The target is a sugar phosphate isomerase from Actinomycetes.

Target sequence: MLRTLHRLDIGSAALPLVEDALRTNDTRLVAAAVGPYAAAHLDAHQWRHAVLKCLFTGVPVDCVDALARRALGDLELARMLGDFAAERTAAGRDVPADLAYVLSCTAPATTVPSQES

Starting nanobody, numbered sequentially along the chain: QVQLQESGGGLVQSGGSLRLSCAASRNISSINLMGWYRQAPGNQRELVASILYETVPWYVDSVKGRFTISRDIAENTVYLQMNSLNPEDTAVYYCKGIELLRDEILTYWGKGTQVTVSS

A model of the two together, with the target as the first chain:
Amino acid sequence: MLRTLHRLDIGSAALPLVEDALRTNDTRLVAAAVGPYAAAHLDAHQWRHAVLKCLFTGVPVDCVDALARRALGDLELARMLGDFAAERTAAGRDVPADLAYVLSCTAPATTVPSQES
Amino acid sequence: QVQLQESGGGLVQSGGSLRLSCAASRNISSINLMGWYRQAPGNQRELVASILYETVPWYVDSVKGRFTISRDIAENTVYLQMNSLNPEDTAVYYCKGIELLRDEILTYWGKGTQVTVSS
């Protein structure tokens, strides 16, 4: 159900279901919750925390629909990712590789180097 | 400002190896994330590998087990070791750096180095 919410013409009416799933540590519910409906309807704050929830719980970030598009230019997400990495490093814990990928997405990938004469 | 310059590209036969280097014009310890992108003719530029600080690498699936990214902060250089090359790896390879400041994300690009893998 969560994975197909985006197909229903209900606007933001299903956000409570997504928010409930994101409160759990059930990785299958978290993965389902970050699909296309969340990409379309979560506000930026909720969405950033959903991305970090994936990193914390081990849900692959390729489950997050439209990740690259929504992450592009998001300074607050970049800062949160940096803080998350620093906190885990200070605690002697591994930093997920997916964090490096998401951080890469916060800056443009398609800029052609300019030439100036 | 940081200027990035790639080197180590060239022509290599399928199954061969190359090591790309990306030299920075100044100390890169403040640059949080370094990465390698590639662009083949007619394609969009794609992320190949990135490394957060010195210890957290990420690789696109098509290069896992064949490519290794590393960073030498003392020499202000990022490397991409490319083994078991095949013709699909043919592209211009670009080095990129991302520096997180309080109020902006600064992005630095190199000019690119050509890698050509013959069959």

All structures and binding outcomes here are computed predictions, and none has been measured.

Swapping S to Q at position 50 and L to V at position 100 is predicted to reduce affinity compared with the starting design. In CDR2, S50 hydrogen-bonds to target S104, whereas the longer Q bonds to the backbone of target A100. In CDR3, L100 rests against target A78 and L103, and the shorter V reaches only A78. The binder also loses contacts with target P108 and A109. Either swap could be responsible, and the starting design remains the incumbent, the best design so far.

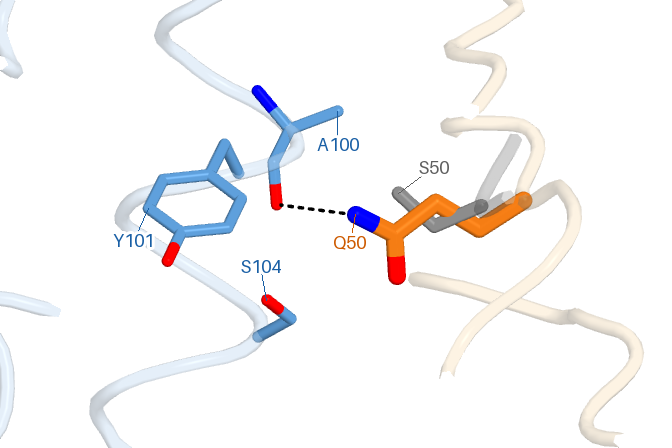
S to Q at position 50, with the old side chain in gray, the new one in orange and target A100, Y101 and S104 in blue. In every panel, a dashed line is a polar contact in that particular model; some don't hold up in repeat predictions, and the text doesn't count them.

Carrying S to G at position 50 and I to V at position 98, the binder is expected to bind far worse than the incumbent. G gives up the hydroxyl that bonds to target S104, and V shortens a CDR3 side chain lying against target S104 and A107. The mutant cannot be placed reliably on the target, so a weakened hold around S104 is only an inference.

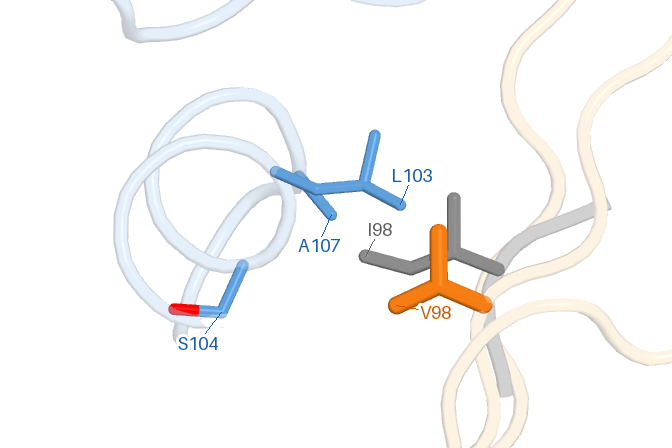
I to V at position 98, beside target L103, S104 and A107.

Evaluated together, Y to F at position 53 and L to A at position 100 hurt predicted binding badly. Y53 in CDR2 has no consistent target contact, while A is probably too short to replace L100 against target A78 and L103. That makes position 100 the likelier cause, although the swaps are not separated and no dependable complex emerges.

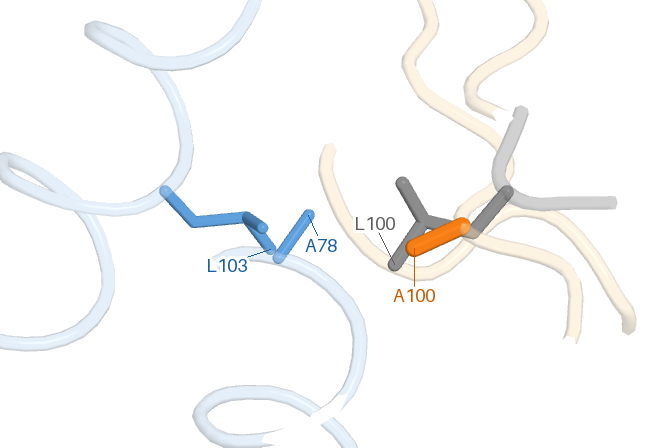
L to A at position 100, with target A78 and L103.

Introduce L to A at position 100 with D to Y at position 103, and what you get is a steep decline in predicted binding. The binder's D103, in CDR3, only grazes target L75, and where Y would sit is uncertain. Both mutants with A at position 100 lose a defined binding mode, which suggests that the patch at target A78 and L103 needs a sizeable hydrophobic partner.

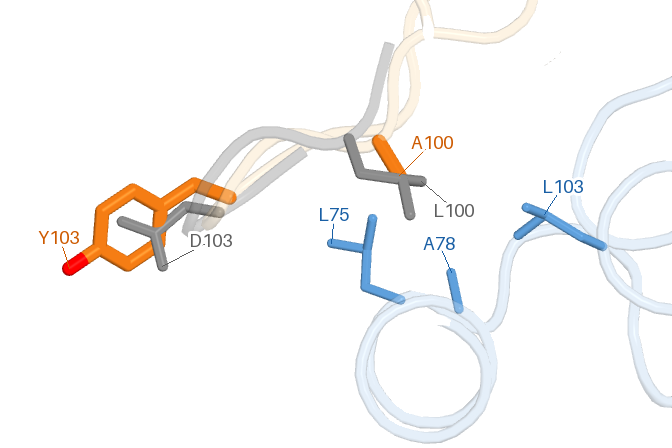
L to A at position 100 and D to Y at position 103, near target L75, A78 and L103.

Computationally, the binder carrying L to G at position 33 and V to I at position 56 compares very unfavorably with the incumbent. L33 in CDR1 covers target A100, L103 and S104 on one face of a helix, and V56 in CDR2 touches target V95. G would leave that face bare, while I adds just one carbon. The missing leucine is a plausible cause, but there is no trustworthy structure to confirm it.

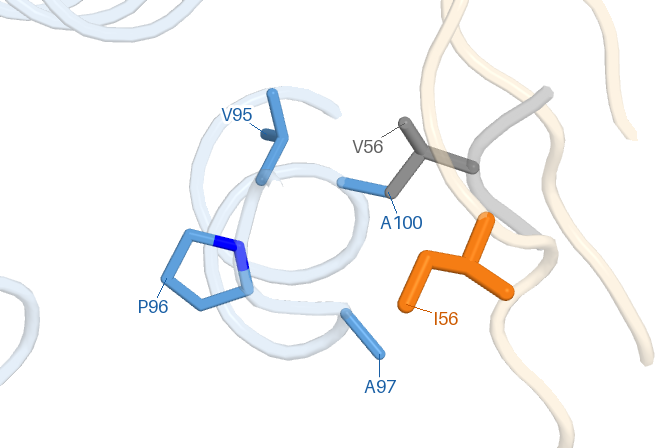
V to I at position 56, overlaid on the incumbent's pose beside target V95, P96, A97 and A100.

The swap of I to L at position 105, compared with the incumbent, is predicted to enhance affinity. This CDR3 residue shifts from target L75 and T106 to target A107, and the binder's Y108 picks up a contact with target Q115. L is as large as I and similarly hydrophobic but branches farther from the backbone, so the gain may come from a better fit where the target helix ends. This mutant becomes the incumbent.

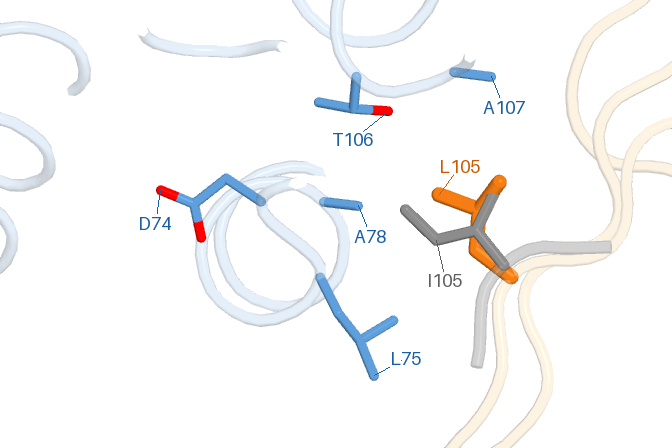
I to L at position 105, among target L75, T106 and A107.

With S to F at position 50 and I to Q at position 98, the binder is modelled as binding far worse than the incumbent. F replaces the small hydrogen-bonding partner of target S104 with a bulky ring, and Q puts a polar amide where I meets the end of that helix. Crowding and lost hydrophobic contact are both reasonable guesses, since the mutant's placement is unresolved.

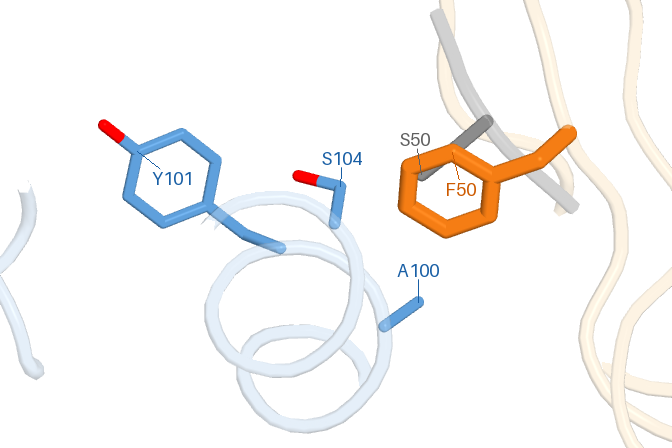
S to F at position 50, facing target A100, Y101 and S104.

When V to T at position 56 and W to Y at position 58 are evaluated, they hurt computed binding severely. In the incumbent, these CDR2 residues lie against target V95 and Y101, respectively. T keeps the shape of V while adding polarity, and Y offers less aromatic surface than W. No reliable complex is available to show which change matters.

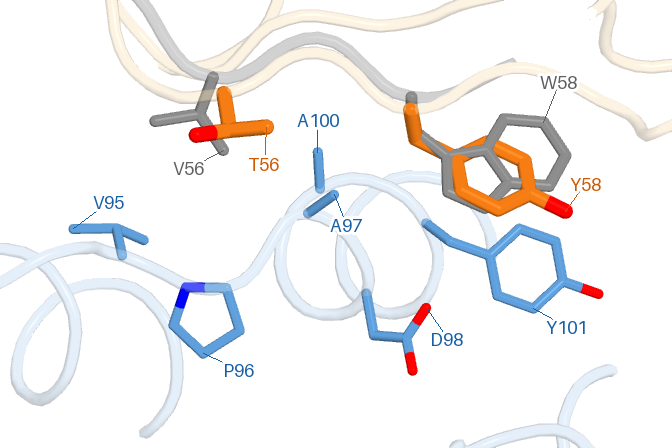
V to T at position 56 and W to Y at position 58, with target V95, A97 and Y101.

Make the swaps L to Y at position 33 and I to V at position 98, and predicted binding falls sharply. A rigid phenol ring may not fit where L33 meets target A100, L103 and S104, and V trims the neighboring contact along the same helix. The mutant finds no convincing position on the target, and either swap could account for that.

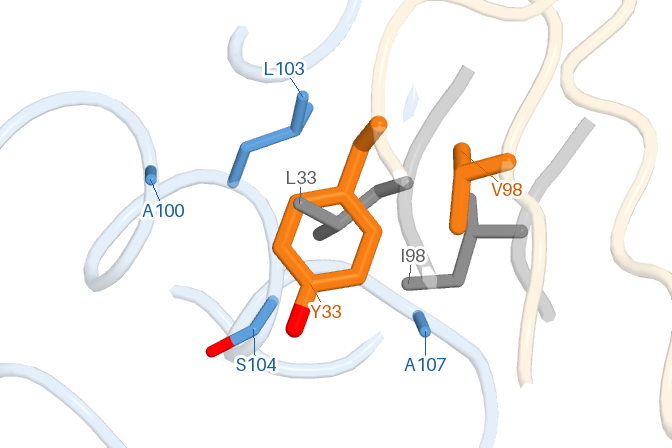
L to Y at position 33 and I to V at position 98, against target A100, L103, S104 and A107.

Computationally, the binder carrying D to E at position 103 binds comparably to the incumbent. Both acidic side chains merely brush target L75, so the extra carbon appears to offer little. Contacts from binder Y37 to target A109 and from binder Y108 to target Q115 disappear without evident cost, suggesting that neither is essential. The swap is not kept.

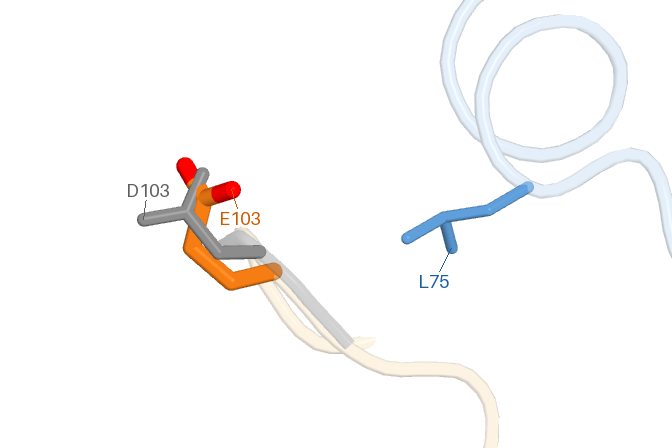
D to E at position 103, next to target L75.

Swapping L to F at position 33 and Y to R at position 108 is predicted to reduce affinity greatly relative to the incumbent. F keeps position 33 hydrophobic but, like Y, presents a broad ring to target A100, L103 and S104. R puts a charge in place of the CDR3 ring touching target Q115. That contact seems dispensable, so suspicion falls on position 33, though the mutant's own contacts cannot be established.

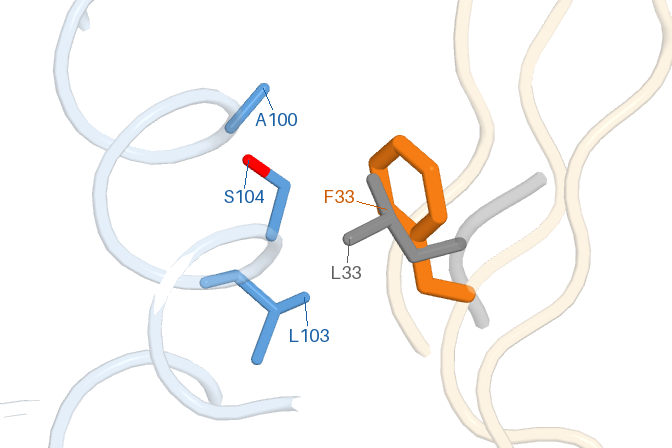
L to F at position 33, with target A100, L103 and S104.

Carrying V to W at position 56 and L to D at position 100, the binder is expected to bind worse than the incumbent. W keeps the contact with target V95 and extends to target D94. D gives up the packing against target A78 and only skims target R79, while binder L105 loses target A107. A carboxylate seems a poor substitute for hydrophobic bulk here, even with an arginine nearby, and the separate effect of W is unknown.

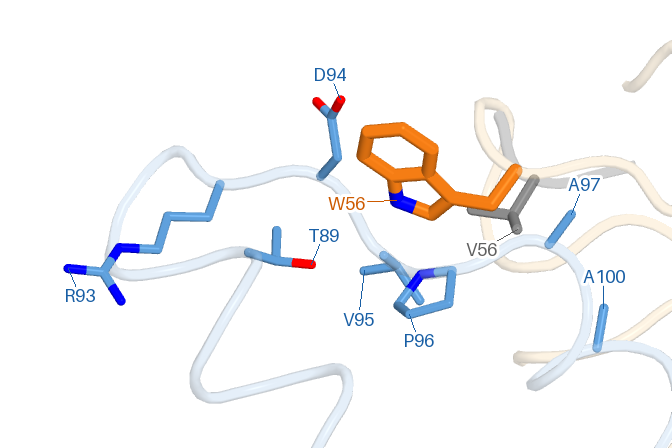
V to W at position 56, near target T89, R93, D94 and V95.

Evaluated alone, L to E at position 33 hurts predicted binding badly. The leucine's contacts with target A100, L103 and S104 give way to no well-defined interface at all. Here the loss belongs to a single swap, and the likely reason is the cost of burying a charge against a mostly nonpolar helix face.

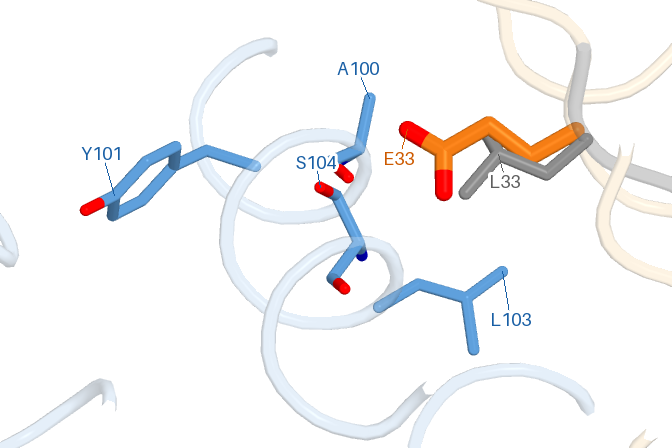
L to E at position 33, beside target A100, Y101, L103 and S104.

Introduce S to Y at position 50 and Y to E at position 108, and the result is a large decline in modelled binding. E removes the ring that touches target Q115. At position 50, Y retains a hydroxyl but probably holds it too far out to reproduce the serine's bond to target S104. The binding geometry is uncertain, but the result fits the idea that this site has little room to spare.

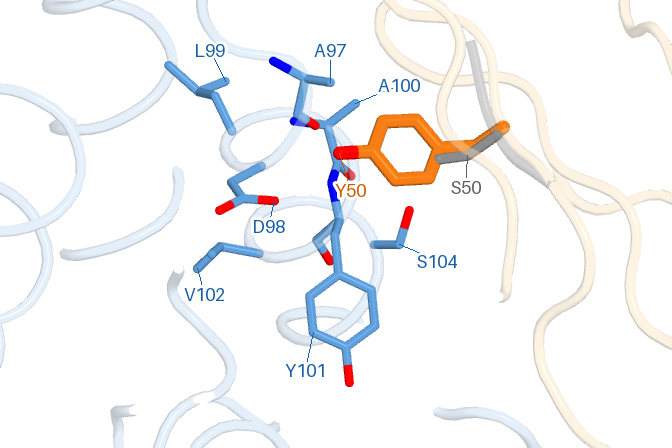
S to Y at position 50, overlaid on the incumbent's pose with target A97, A100, Y101 and S104.

In the computation, the binder carrying V to T at position 56 and L to G at position 101 compares favorably with the incumbent. Where V simply touches target V95, T hydrogen-bonds to that residue's backbone and sits against target A97. In CDR3, L101 has no lasting contact, and G comes lightly against target R79. CDR2 also engages more broadly: S50 bonds to the backbone of target A100, L52 meets target L103, and T55 meets target V95. Binder Y108 lets go of target Q115.

The new hydroxyl may anchor CDR2 while G lets CDR3 relax, but neither swap earns the credit alone. T56 also appears in the much poorer mutant with Y at position 58, so either losing W58 is costly or T56 depends on its company. Both swaps pass into the new incumbent.

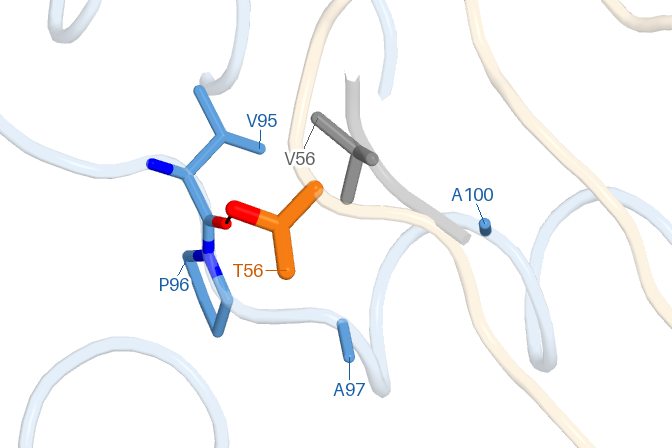
V to T at position 56, with target V95, P96, A97 and A100.

Swapping L to Y at position 52 and L to F at position 100 is predicted to enhance affinity over the incumbent. L52 touches only target L103, whereas Y spreads across target G82, A85, L99 and L103, bridging two helical stretches. F100 keeps target A78 and also reaches target L103, which the incumbent's L100 does not. Binder L105 gains target G73, and binder T107 gains target A107. The small glycine and alanines of the target plausibly leave room for rings to lie flat. The two swaps are carried forward together, their individual shares unknown.

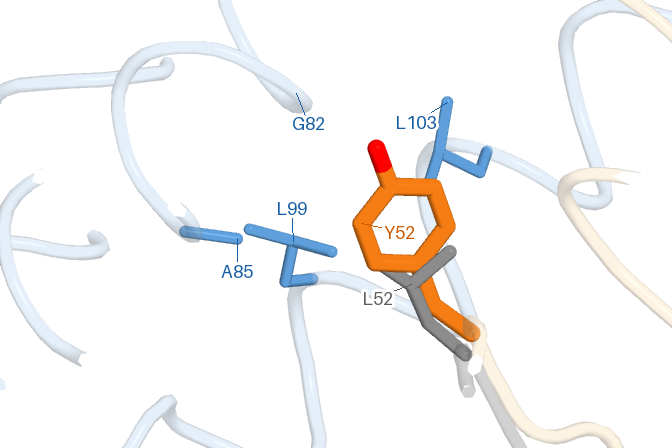
L to Y at position 52, among target G82, A85, L99 and L103.

With L to N at position 33, the binder is predicted to bind far worse than the incumbent. N is close to L in size, but it offers a polar amide to target A100, L103 and S104, and the mutant has no settled placement. Even uncharged polarity appears unwelcome here, despite the aromatic contacts now available nearby.

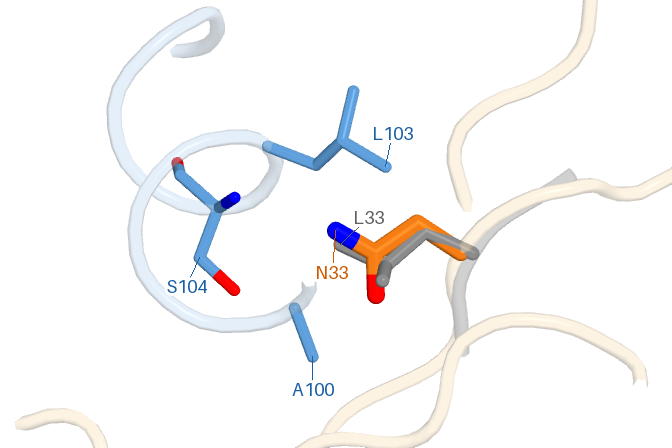
L to N at position 33, overlaid on the incumbent's pose against target A100, L103 and S104.

Evaluated as a pair, F to L at position 100 and R to K at position 102 hurt predicted binding. The backbone of CDR3 residue 102 hydrogen-bonds to target R79 with either side chain. L100 keeps target A78 but loses target L103, and binder Y52, L105 and T107 lose target G82, G73 and A107, respectively. These changes point to the ring at position 100 as a support for the surrounding interface, although an effect of K cannot be excluded.

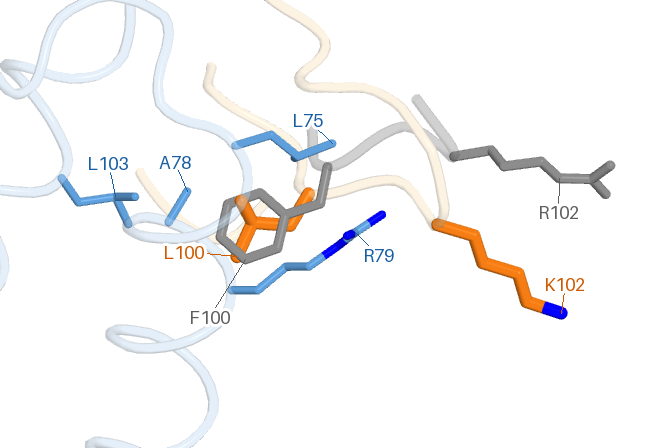
F to L at position 100 and R to K at position 102, with target L75, A78, R79 and L103.

Introduce Y to D at position 52 and D to M at position 103, and what you get is a steep drop in expected binding. A short, charged side chain replaces the ring spanning target G82, A85, L99 and L103, while M replaces a residue that hardly reaches target L75. Losing the ring is the more natural explanation, but the complex is too uncertain to show it. The incumbent stands.

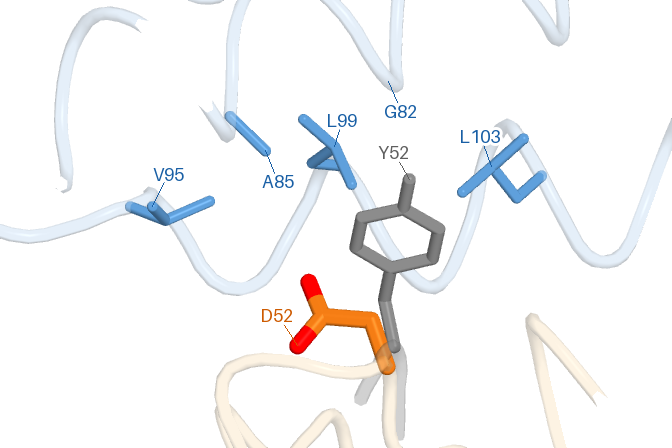
Y to D at position 52, overlaid on the incumbent's pose near target G82, A85, L99 and L103.

The best design overall carries L to Y at position 52, V to T at position 56, L to F at position 100, L to G at position 101 and I to L at position 105. It is predicted to bind far better than the starting nanobody, and its interface is modelled with confidence.

Final sequence: QVQLQESGGGLVQSGGSLRLSCAASRNISSINLMGWYRQAPGNQRELVASIYYETTPWYVDSVKGRFTISRDIAENTVYLQMNSLNPEDTAVYYCKGIEFGRDELLTYWGKGTQVTVSS

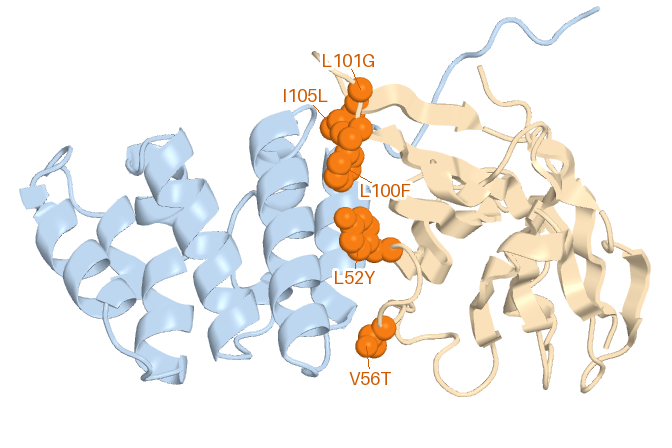
The whole final complex, with the target in pale blue, the binder in pale orange and the side chains that differ from the start as orange spheres.

The predictions favor a binder that covers the target helix around A100, L103 and S104 with closely fitted hydrophobic side chains. Binder L33, Y52 and F100 all converge on target L103. Position 33 does best as L, while aromatic rings at positions 52 and 100 are favored as a pair, extending the contact to target A78, G82 and A85. Beside them, the favored design keeps a small hydrogen-bonding S at position 50, I at position 98 against target A107, and W at position 58 against target A97 and Y101. Support for those three comes only from paired swaps.

Toward the edges, the predictions favor binder T56, bonded to the backbone of target V95, together with G101. In the final complex, the backbones of binder G101 and R102 both bond to target R79. L is preferred to I at position 105, where it ends up against target G73, L75 and T106. Binder Y37, K96 and W109 hold the target loop from P108 to T111, though no mutant tests them, and binder position 103 accepts either D or E.

The clearest thing to avoid for predicted affinity is a polar or charged residue at position 33. Mutants also fare worse when they include G or a ring at position 33, G or a larger side chain at position 50, a small or acidic residue at position 100, or D at position 52, although each of those comes with a second swap that may share the blame.